# Substitutions in a nanobody directed at the toxin RelE

The target was the addiction module toxin RelE from Gammaproteobacteria.

Target sequence: MRIITMQEKELIYKGDTEKKLESFPAEQREKFVADLVRLQYGLQPMMKTKSMQGLGKGVIEICKNGKPAYRVVYVIKDEKVYVLEAFVKTSNQTDSKHEKTIKQRYRDI

Starting nanobody, numbered sequentially along the chain: QVKLQESGGGLVQPGESLTLSCAVSVRNVSILEMGWYRQAPGKQREMVASIFSGNVPDYLDSVKGRFTVSRDNTKNTVKLQMNSLKPEDTAIYYCNAIFKQGKVYGFYWGQGTQVTVSS

In silico complex, binder last:
């Protein structure tokens, strides 16, 4: 059997996003990692996504809904997958702090 | 080395069933996810079904209720049971796997197997 090799984009974790993702429960972490690997190989995420207009061109949020809900935000630029934010949504969090972080990390790429 | 070998494709009539099978040969790695993609002529390759070790499978909406993915972790095989096949299911079906070795992940395809549904 021959393995067909596709071009692989570099995966870059901005700030503390790798640490945040590693802190997710194993089941959720593995699903997000699989989607990030898909992105590296030019494929679409399997989990639901939301375009984050206003935070940067091409910024997309991968959503795992539930209680709690999980979010990973990325952008693809210059053959790289940048992870801009990773977080657990709780009843006491606001989207505005994560949006400020995403905007800052987007500007820094 | 990772090897993926698909089987079970063929020519069938609408409403019939097929079972695709894929054997994955690995050493010293863990398989995070196994699944199936398909590519019809003139279209982009799309995910059909995937399954993590011991988890509930995920499906493309248009095949949900008709297709069933299952995984045998002892034999490292993934199967796709395709029922109530329709002409729009005609495609090359590719087995895939996502592997983990330490902190490194890889993505591998098989060579594909043709499924043709025609009246």
């Amino acid at each position: 059997m021959r393995i067909i090799t596709m071009q692989e984009k570099e995966l870059i974790y901005k700030g503390d996003t790798e640490k945040k993702l590693e802190s997710f429960p194993a089941e959720q972490r593995e699903k997000f990692v699989a989607d990030l690997v898909r992105l590296q190989y030019g494929l679409q995420p399997m989990m639901k996504t939301k375009s984050m207009q206003g935070l940067g061109k091409g910024v997309i949020e991968i959503c795992k809904n539930g209680k709690p809900a999980y979010r990973v935000v990325y952008v693809i630029k210059d053959e790289k997958v940048y992870v801009l934010e990773a977080f657990v949504k709780t009843s006491n969090q606001t989207d505005s702090k994560h949006e400020k972080t995403i905007k800052q990390r987007y500007r820094d790429i | 080395q990772v090897k993926l070998q698909e089987s079970g494709g063929g020519l069938v009539q609408p409403g019939e069933s097929l079972t695709l099978s894929c054997a994955v040969s690995v050493r010293n790695v863990s398989i995070l996810e196994m699944g199936w993609y398909r590519q019809a002529p003139g279209k982009q390759r799309e995910m059909v079904a995937s399954i993590f070790s011991g988890n509930v499978p995920d499906y493309l909406d248009s095949v949900k209720g008709r297709f069933t993915v299952s995984r045998d972790n002892t034999k490292n095989t993934v199967k796709l049971q395709m029922n109530s096949l329709k002409p729009e299911d005609t495609a090359i079906y590719y087995c895939n796997a996502i592997f983990k070795q330490g902190k490194v992940y890889g993505f591998y395809w098989g060579q594909g197997t043709q499924v043709t549904v025609s009246s």

All structures and outcomes described here were computed, and none was tested by experiment.

## Gly106Tyr

Against the target, the Gly106Tyr variant was predicted to perform better than the starting design, and it became the running best. Glycine and tyrosine at this CDR3 position both merely grazed target Tyr41, so the contacts did not explain the gain.

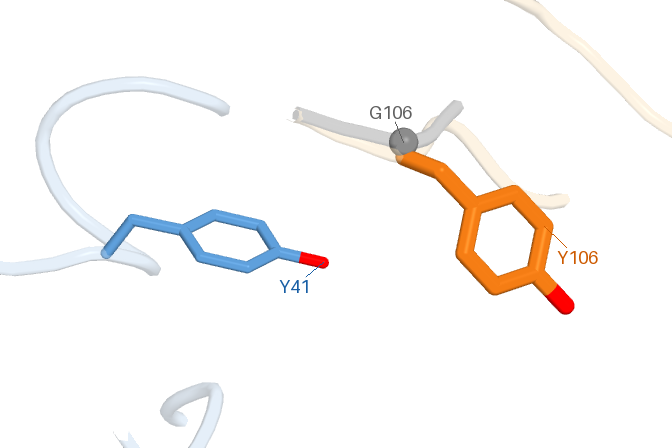
Gly106Tyr beside target Tyr41, with the old side chain in gray, the new one in orange and the target in blue. The close-ups each come from a single predicted structure, whose polar contacts are dashed; the discussion ignores those that don't recur across predictions.

## Ile98Val and Phe107Val

For predicted binding, Ile98Val with Phe107Val was severely detrimental. In CDR3, Ile98 had rested against target Ala34 and Val37, whereas valine found no lasting contact. Val107 kept target Val37 and Tyr41 but fell short of Leu43. The nanobody shifted, and its Leu32 left target Ala34. Shortening both side chains probably left this hydrophobic surface poorly covered.

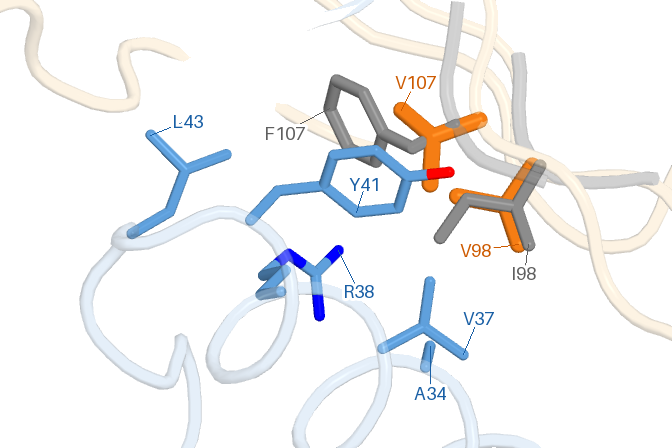
Ile98Val and Phe107Val with target Ala34, Val37, Arg38, Tyr41 and Leu43.

## Gln101Phe

Modelling Gln101Phe suggested essentially unchanged binding, and it was not kept. Neither side chain at this CDR3 position engaged the target consistently, so the ring apparently had nothing to bury itself against. A new contact between framework Gln111 and target Arg2 brought no evident benefit.

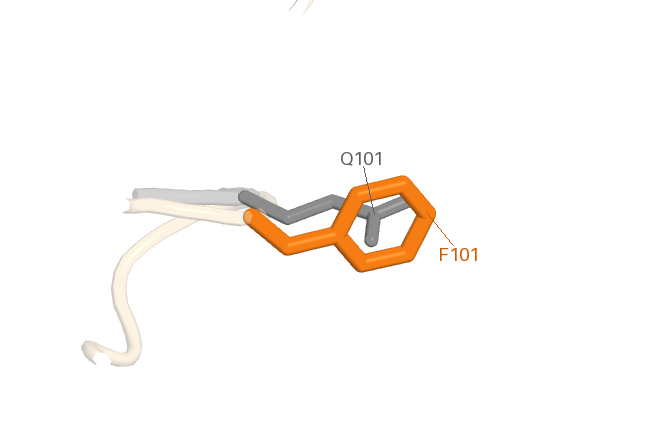
Gln101Phe, with no target residue near enough to be drawn.

## Leu32Tyr

Predicted affinity after Leu32Tyr stood level with that of the running best, and leucine was retained. This CDR1 residue had lain against target Glu30, Val33 and Ala34. Tyrosine kept Glu30 and Val33 but not Ala34, and its greater size won it no new partner.

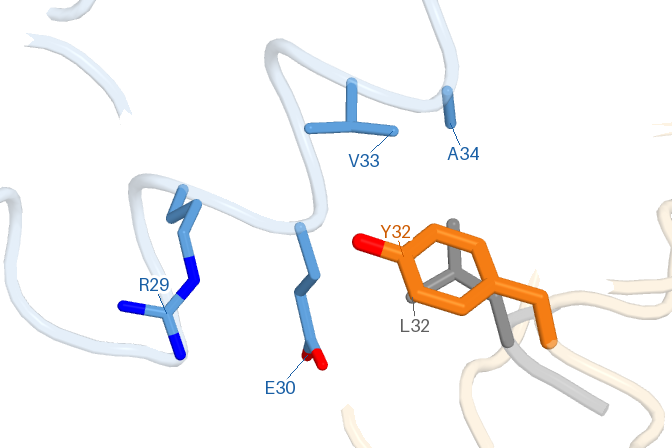
Leu32Tyr with target Arg29, Glu30, Val33 and Ala34.

## Ser53Val and Tyr105Trp

The variant carrying Ser53Val and Tyr105Trp was computed to bind about as tightly as the running best, and was set aside. Position 53 in CDR2 only brushed target Glu30 with either residue. In CDR3, tryptophan preserved the packing of Tyr105 against target Val33 and Val37 and added a backbone hydrogen bond to Tyr41, while binder Asp58 parted from target Met46. Either aromatic side chain seemed able to cover the valines.

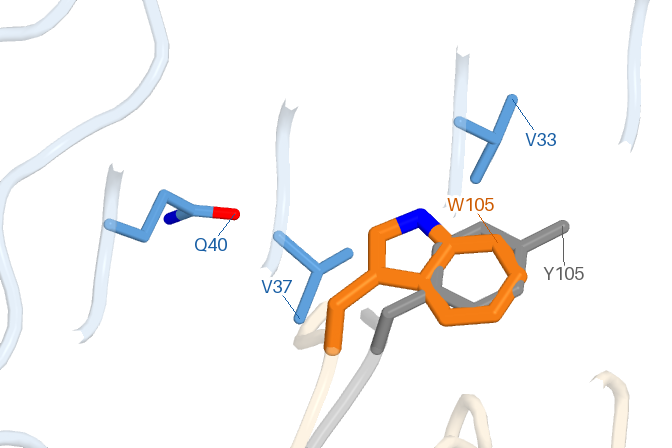
Tyr105Trp with target Val33, Val37 and Gln40.

## Glu33Tyr and Phe52Asn

With Glu33Tyr and Phe52Asn, the nanobody was expected to bind far worse. CDR1 position 33 traded its salt bridge with target Arg38 for packing against Glu30 and Ala34. In CDR2, Phe52 had covered target Glu30, Lys31 and Ala34, but asparagine held none of them. The binder moved: its Leu32 lost target Ala34, and its Ile98 slid from target Val37 to Arg38. Losing the charge pair, the ring or both could have been responsible.

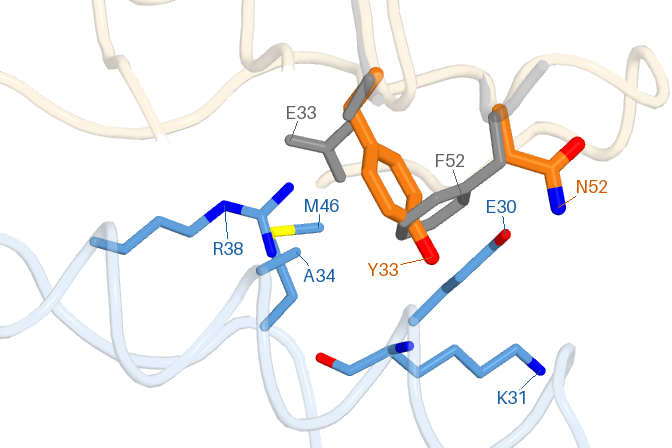
Glu33Tyr and Phe52Asn with target Glu30, Lys31, Ala34, Arg38 and Met46.

## Asp58Ala

The Asp58Ala variant was predicted to perform on par with the running best, and was not adopted. Alanine leaned on target Met46 as the CDR2 aspartate had, suggesting that this contact did not need a carboxylate.

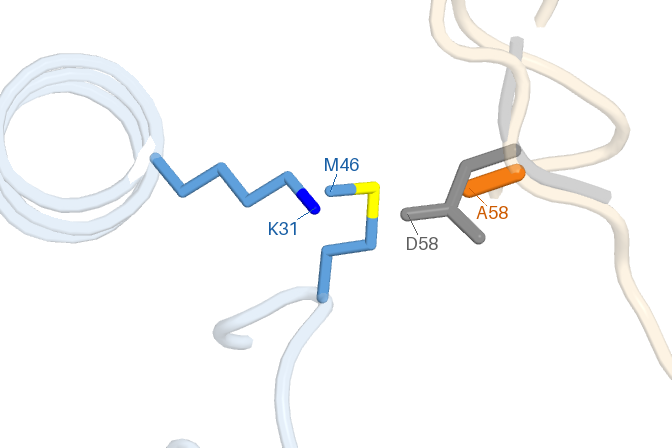
Asp58Ala with target Lys31 and Met46.

## Pro57Leu and Phe107Met

As far as modelled binding went, Pro57Leu with Phe107Met was beneficial, and both were carried forward. Position 57 in CDR2 had no stable contact before or after. Met107 retained the contacts of phenylalanine with target Val37, Tyr41 and Leu43, reached Arg38 and formed a backbone hydrogen bond to Tyr41.

In CDR2, Ser53 gained a hydrogen bond to target Glu30 and Val56 met target Glu27, while Asp58 left target Met46. Flexible methionine may have fitted better, and removing proline may have let CDR2 settle, but the effects were not separated.

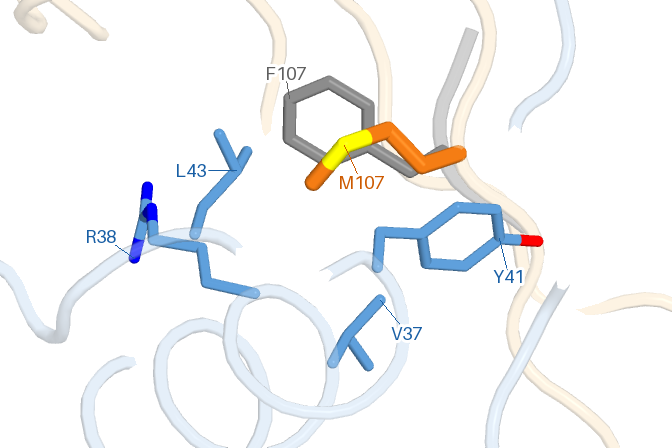
Phe107Met with target Val37, Arg38, Tyr41 and Leu43.

## Phe52Ser and Ser53Asn

Calculations on Phe52Ser with Ser53Asn suggested much poorer binding. Ser52 gave up the ring's contacts with target Glu30, Lys31 and Ala34, and Asn53 lost the hydrogen bond to Glu30. In the altered pose, binder Asp58 regained target Met46, but binder Leu32 and Val56 left target Val33 and Glu27 respectively, and binder Met107 lost its hydrogen bond. As with Phe52Asn, a small polar replacement coincided with displacement, suggesting that the ring anchored CDR2.

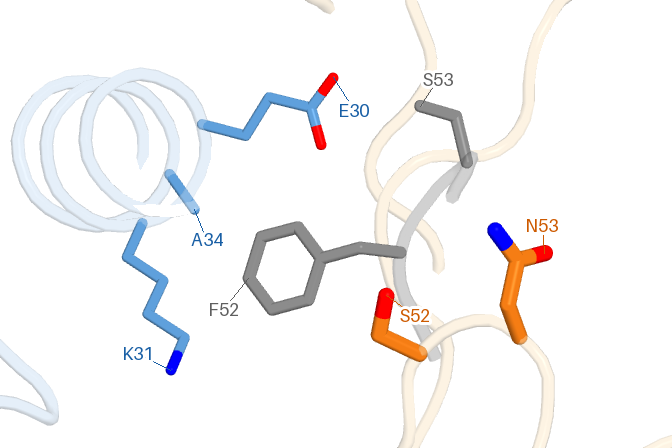
Phe52Ser and Ser53Asn with target Glu30, Lys31 and Ala34.

## Ile98Val and Val104Asp

Computed affinity after Ile98Val and Val104Asp fell far below that of the running best. Val98 still reached target Val37 but no longer Ala34. In CDR3, Val104 had skimmed target Glu8, whereas aspartate made no persistent contact. Thinner packing at 98 or repulsion between the carboxylates might each have contributed.

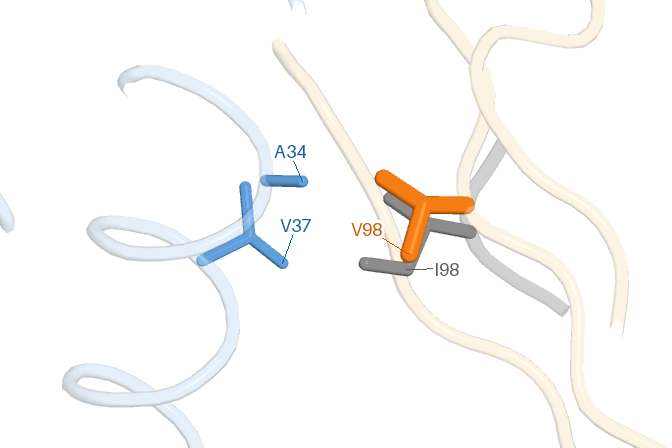
Ile98Val with target Ala34 and Val37.

## Ser53Ala and Gly54Ser

The modelled complex with Ser53Ala and Gly54Ser was tighter than that of the running best, and both substitutions were kept. Ala53 surrendered the hydrogen bond to target Glu30. Its CDR2 neighbour, which as glycine had hardly met that glutamate, now bonded to it through both backbone and side chain. Moving the hydroxyl along the loop probably gave a better hold on the carboxylate, although neither substitution was tried alone.

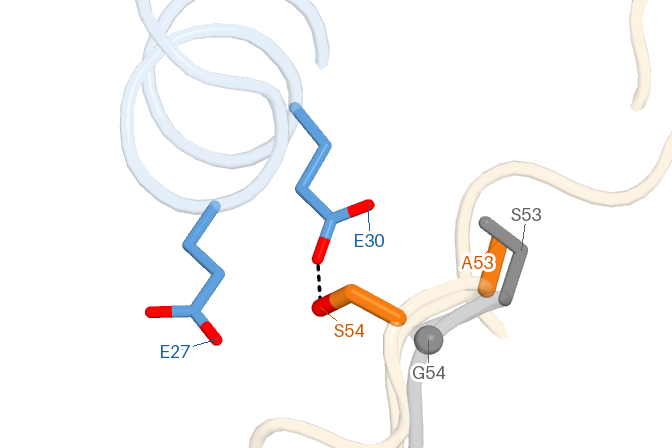
Ser53Ala and Gly54Ser with target Glu27 and Glu30.

## Leu32Tyr and Ala53Gln

Once Leu32Tyr and Ala53Gln were made, the nanobody was predicted to bind worse. Tyr32 again kept target Glu30 and Val33 and lost Ala34, while Gln53, like alanine, scarcely reached Glu30. Leu32Tyr alone had been neutral earlier, so the cost may have come from glutamine or from tyrosine in its changed surroundings. The contacts did not settle the matter.

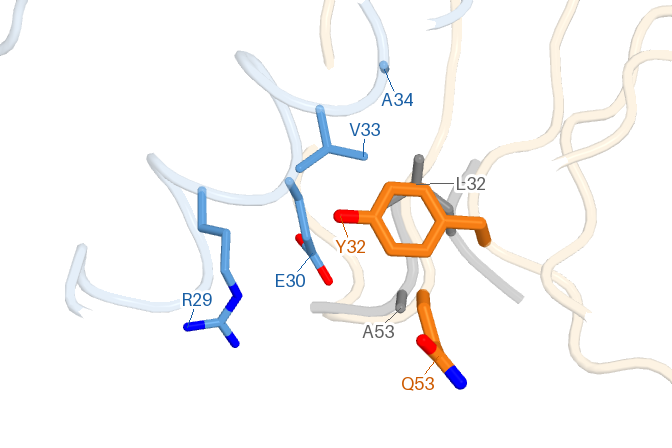
Leu32Tyr and Ala53Gln with target Arg29, Glu30, Val33 and Ala34.

## Ile98His

The Ile98His variant performed far worse than the running best in the predictions. Histidine kept target Ala34 and Val37 and even added Val33, but binder Leu32 came away from target Glu30, Val33 and Ala34. The polar ring probably suited this nonpolar patch less well than isoleucine and dislodged the neighbouring leucine.

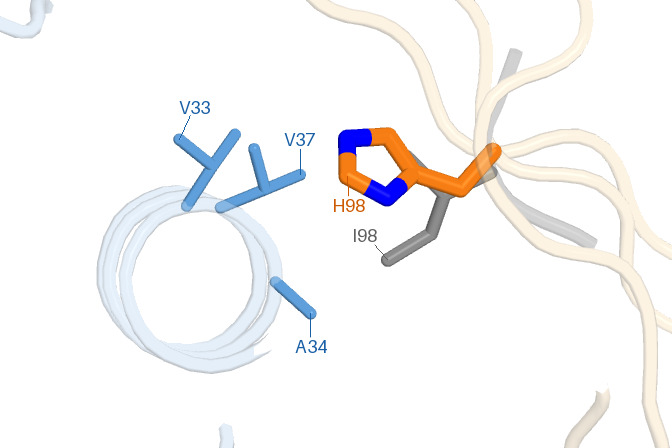
Ile98His with target Val33, Ala34 and Val37.

## Val56Ala and Lys103Gly

In terms of expected binding, Val56Ala with Lys103Gly was neutral, and the running best stood. Ala56 still touched target Glu27, and CDR3 position 103 had no regular partner in either form. A salt bridge appeared between binder Asp58 and target Lys31 without any net gain.

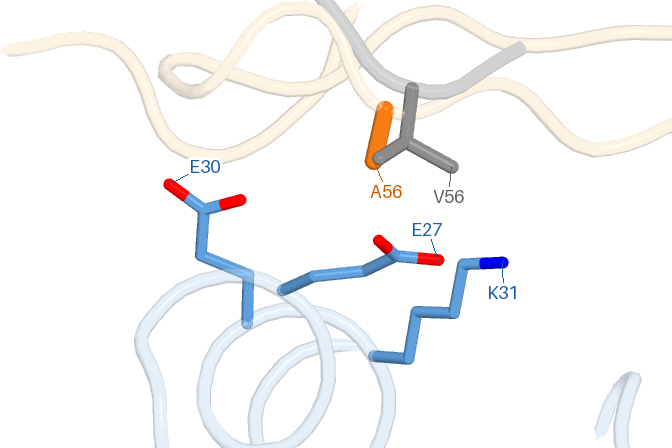
Val56Ala with target Glu27, Glu30 and Lys31.

## Ser54Val and Tyr105Arg

Modelling Ser54Val with Tyr105Arg pointed to much weaker binding. Val54 lay against target Glu30 without the hydrogen bonds of serine. Arg105 stayed on target Val33 and Val37 but lacked the backbone hydrogen bond that Tyr105 by then made to target Gln7. Binder Leu32 also lost its packing. A nonpolar group beside a carboxylate and a charge beside valines were both plausible mismatches.

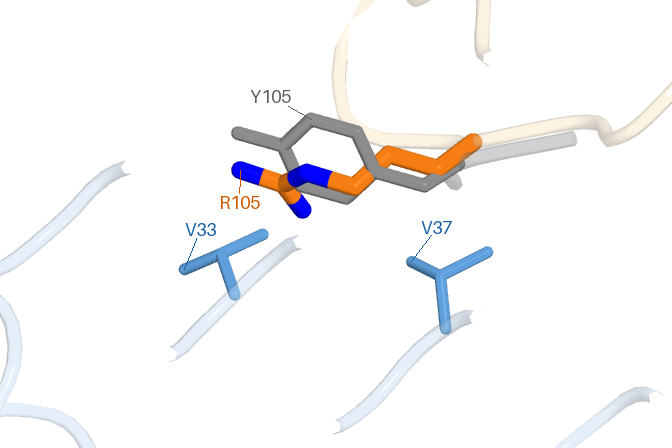
Tyr105Arg with target Val33 and Val37.

## Glu33Pro and Tyr105Leu

Predicted affinity after Glu33Pro and Tyr105Leu stood far below that of the running best. Pro33 touched target Ala34 but could not pair with Arg38, and Leu105 kept target Val37 while losing Val33 and Gln7. Binder Val56 gained target Lys31, but binder Leu32 left target Val33 and Ala34, and binder Ser54 lost its backbone hydrogen bond. The missing salt bridge, the constraint of proline and the smaller side chain at 105 were all possible causes.

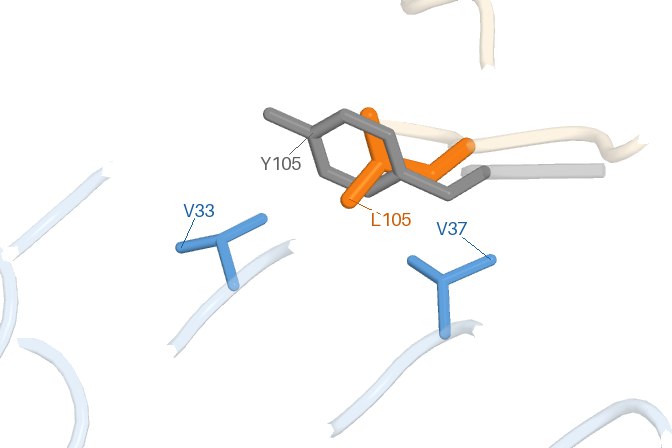
Tyr105Leu with target Val33 and Val37.

## The resulting design and the preferences of RelE

The best design overall carried Ser53Ala, Gly54Ser, Pro57Leu, Gly106Tyr and Phe107Met, and was predicted to bind far better than the starting nanobody.

Its sequence: QVKLQESGGGLVQPGESLTLSCAVSVRNVSILEMGWYRQAPGKQREMVASIFASNVLDYLDSVKGRFTVSRDNTKNTVKLQMNSLKPEDTAIYYCNAIFKQGKVYYMYWGQGTQVTVSS

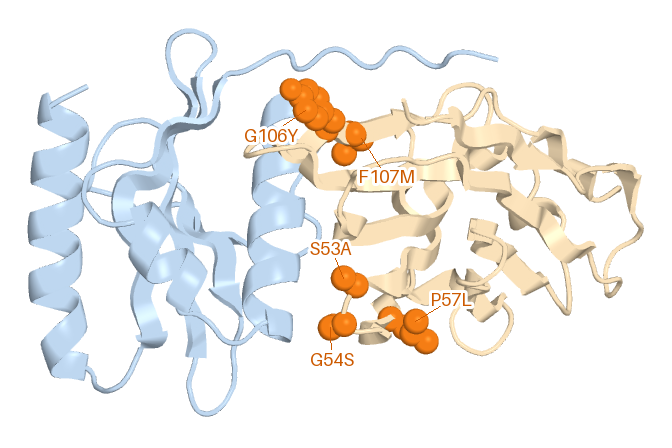
The whole complex, with the target in pale blue, the binder in pale orange and the side chains that differ from the start as orange spheres.

The predictions favored hydrophobic cover along the target helix from Glu30 to Tyr41. On the binder, this meant leucine at 32, phenylalanine at 52, isoleucine at 98, an aromatic residue at 105 and methionine at 107, the last introduced together with Leu57. Tyrosine at 106 helped for no visible reason. Framework Tyr37, Met47 and Trp109 extended the cover to the target loop bearing Leu43 and Met46. The favored polar partners were binder Glu33 and Tyr37 for target Arg38, and binder Ser54, next to a small Ala53, for target Glu30.

Histidine at binder position 98 was strongly disfavored on its own. On the evidence of paired substitutions, the predictions also argued against shortening Ile98, making Phe52 small and polar, removing the charge of Glu33 or the hydroxyl of Ser54, and giving up the ring at 105. The changes tried at binder positions 56, 58, 101 and 103 made little difference, even when new contacts appeared.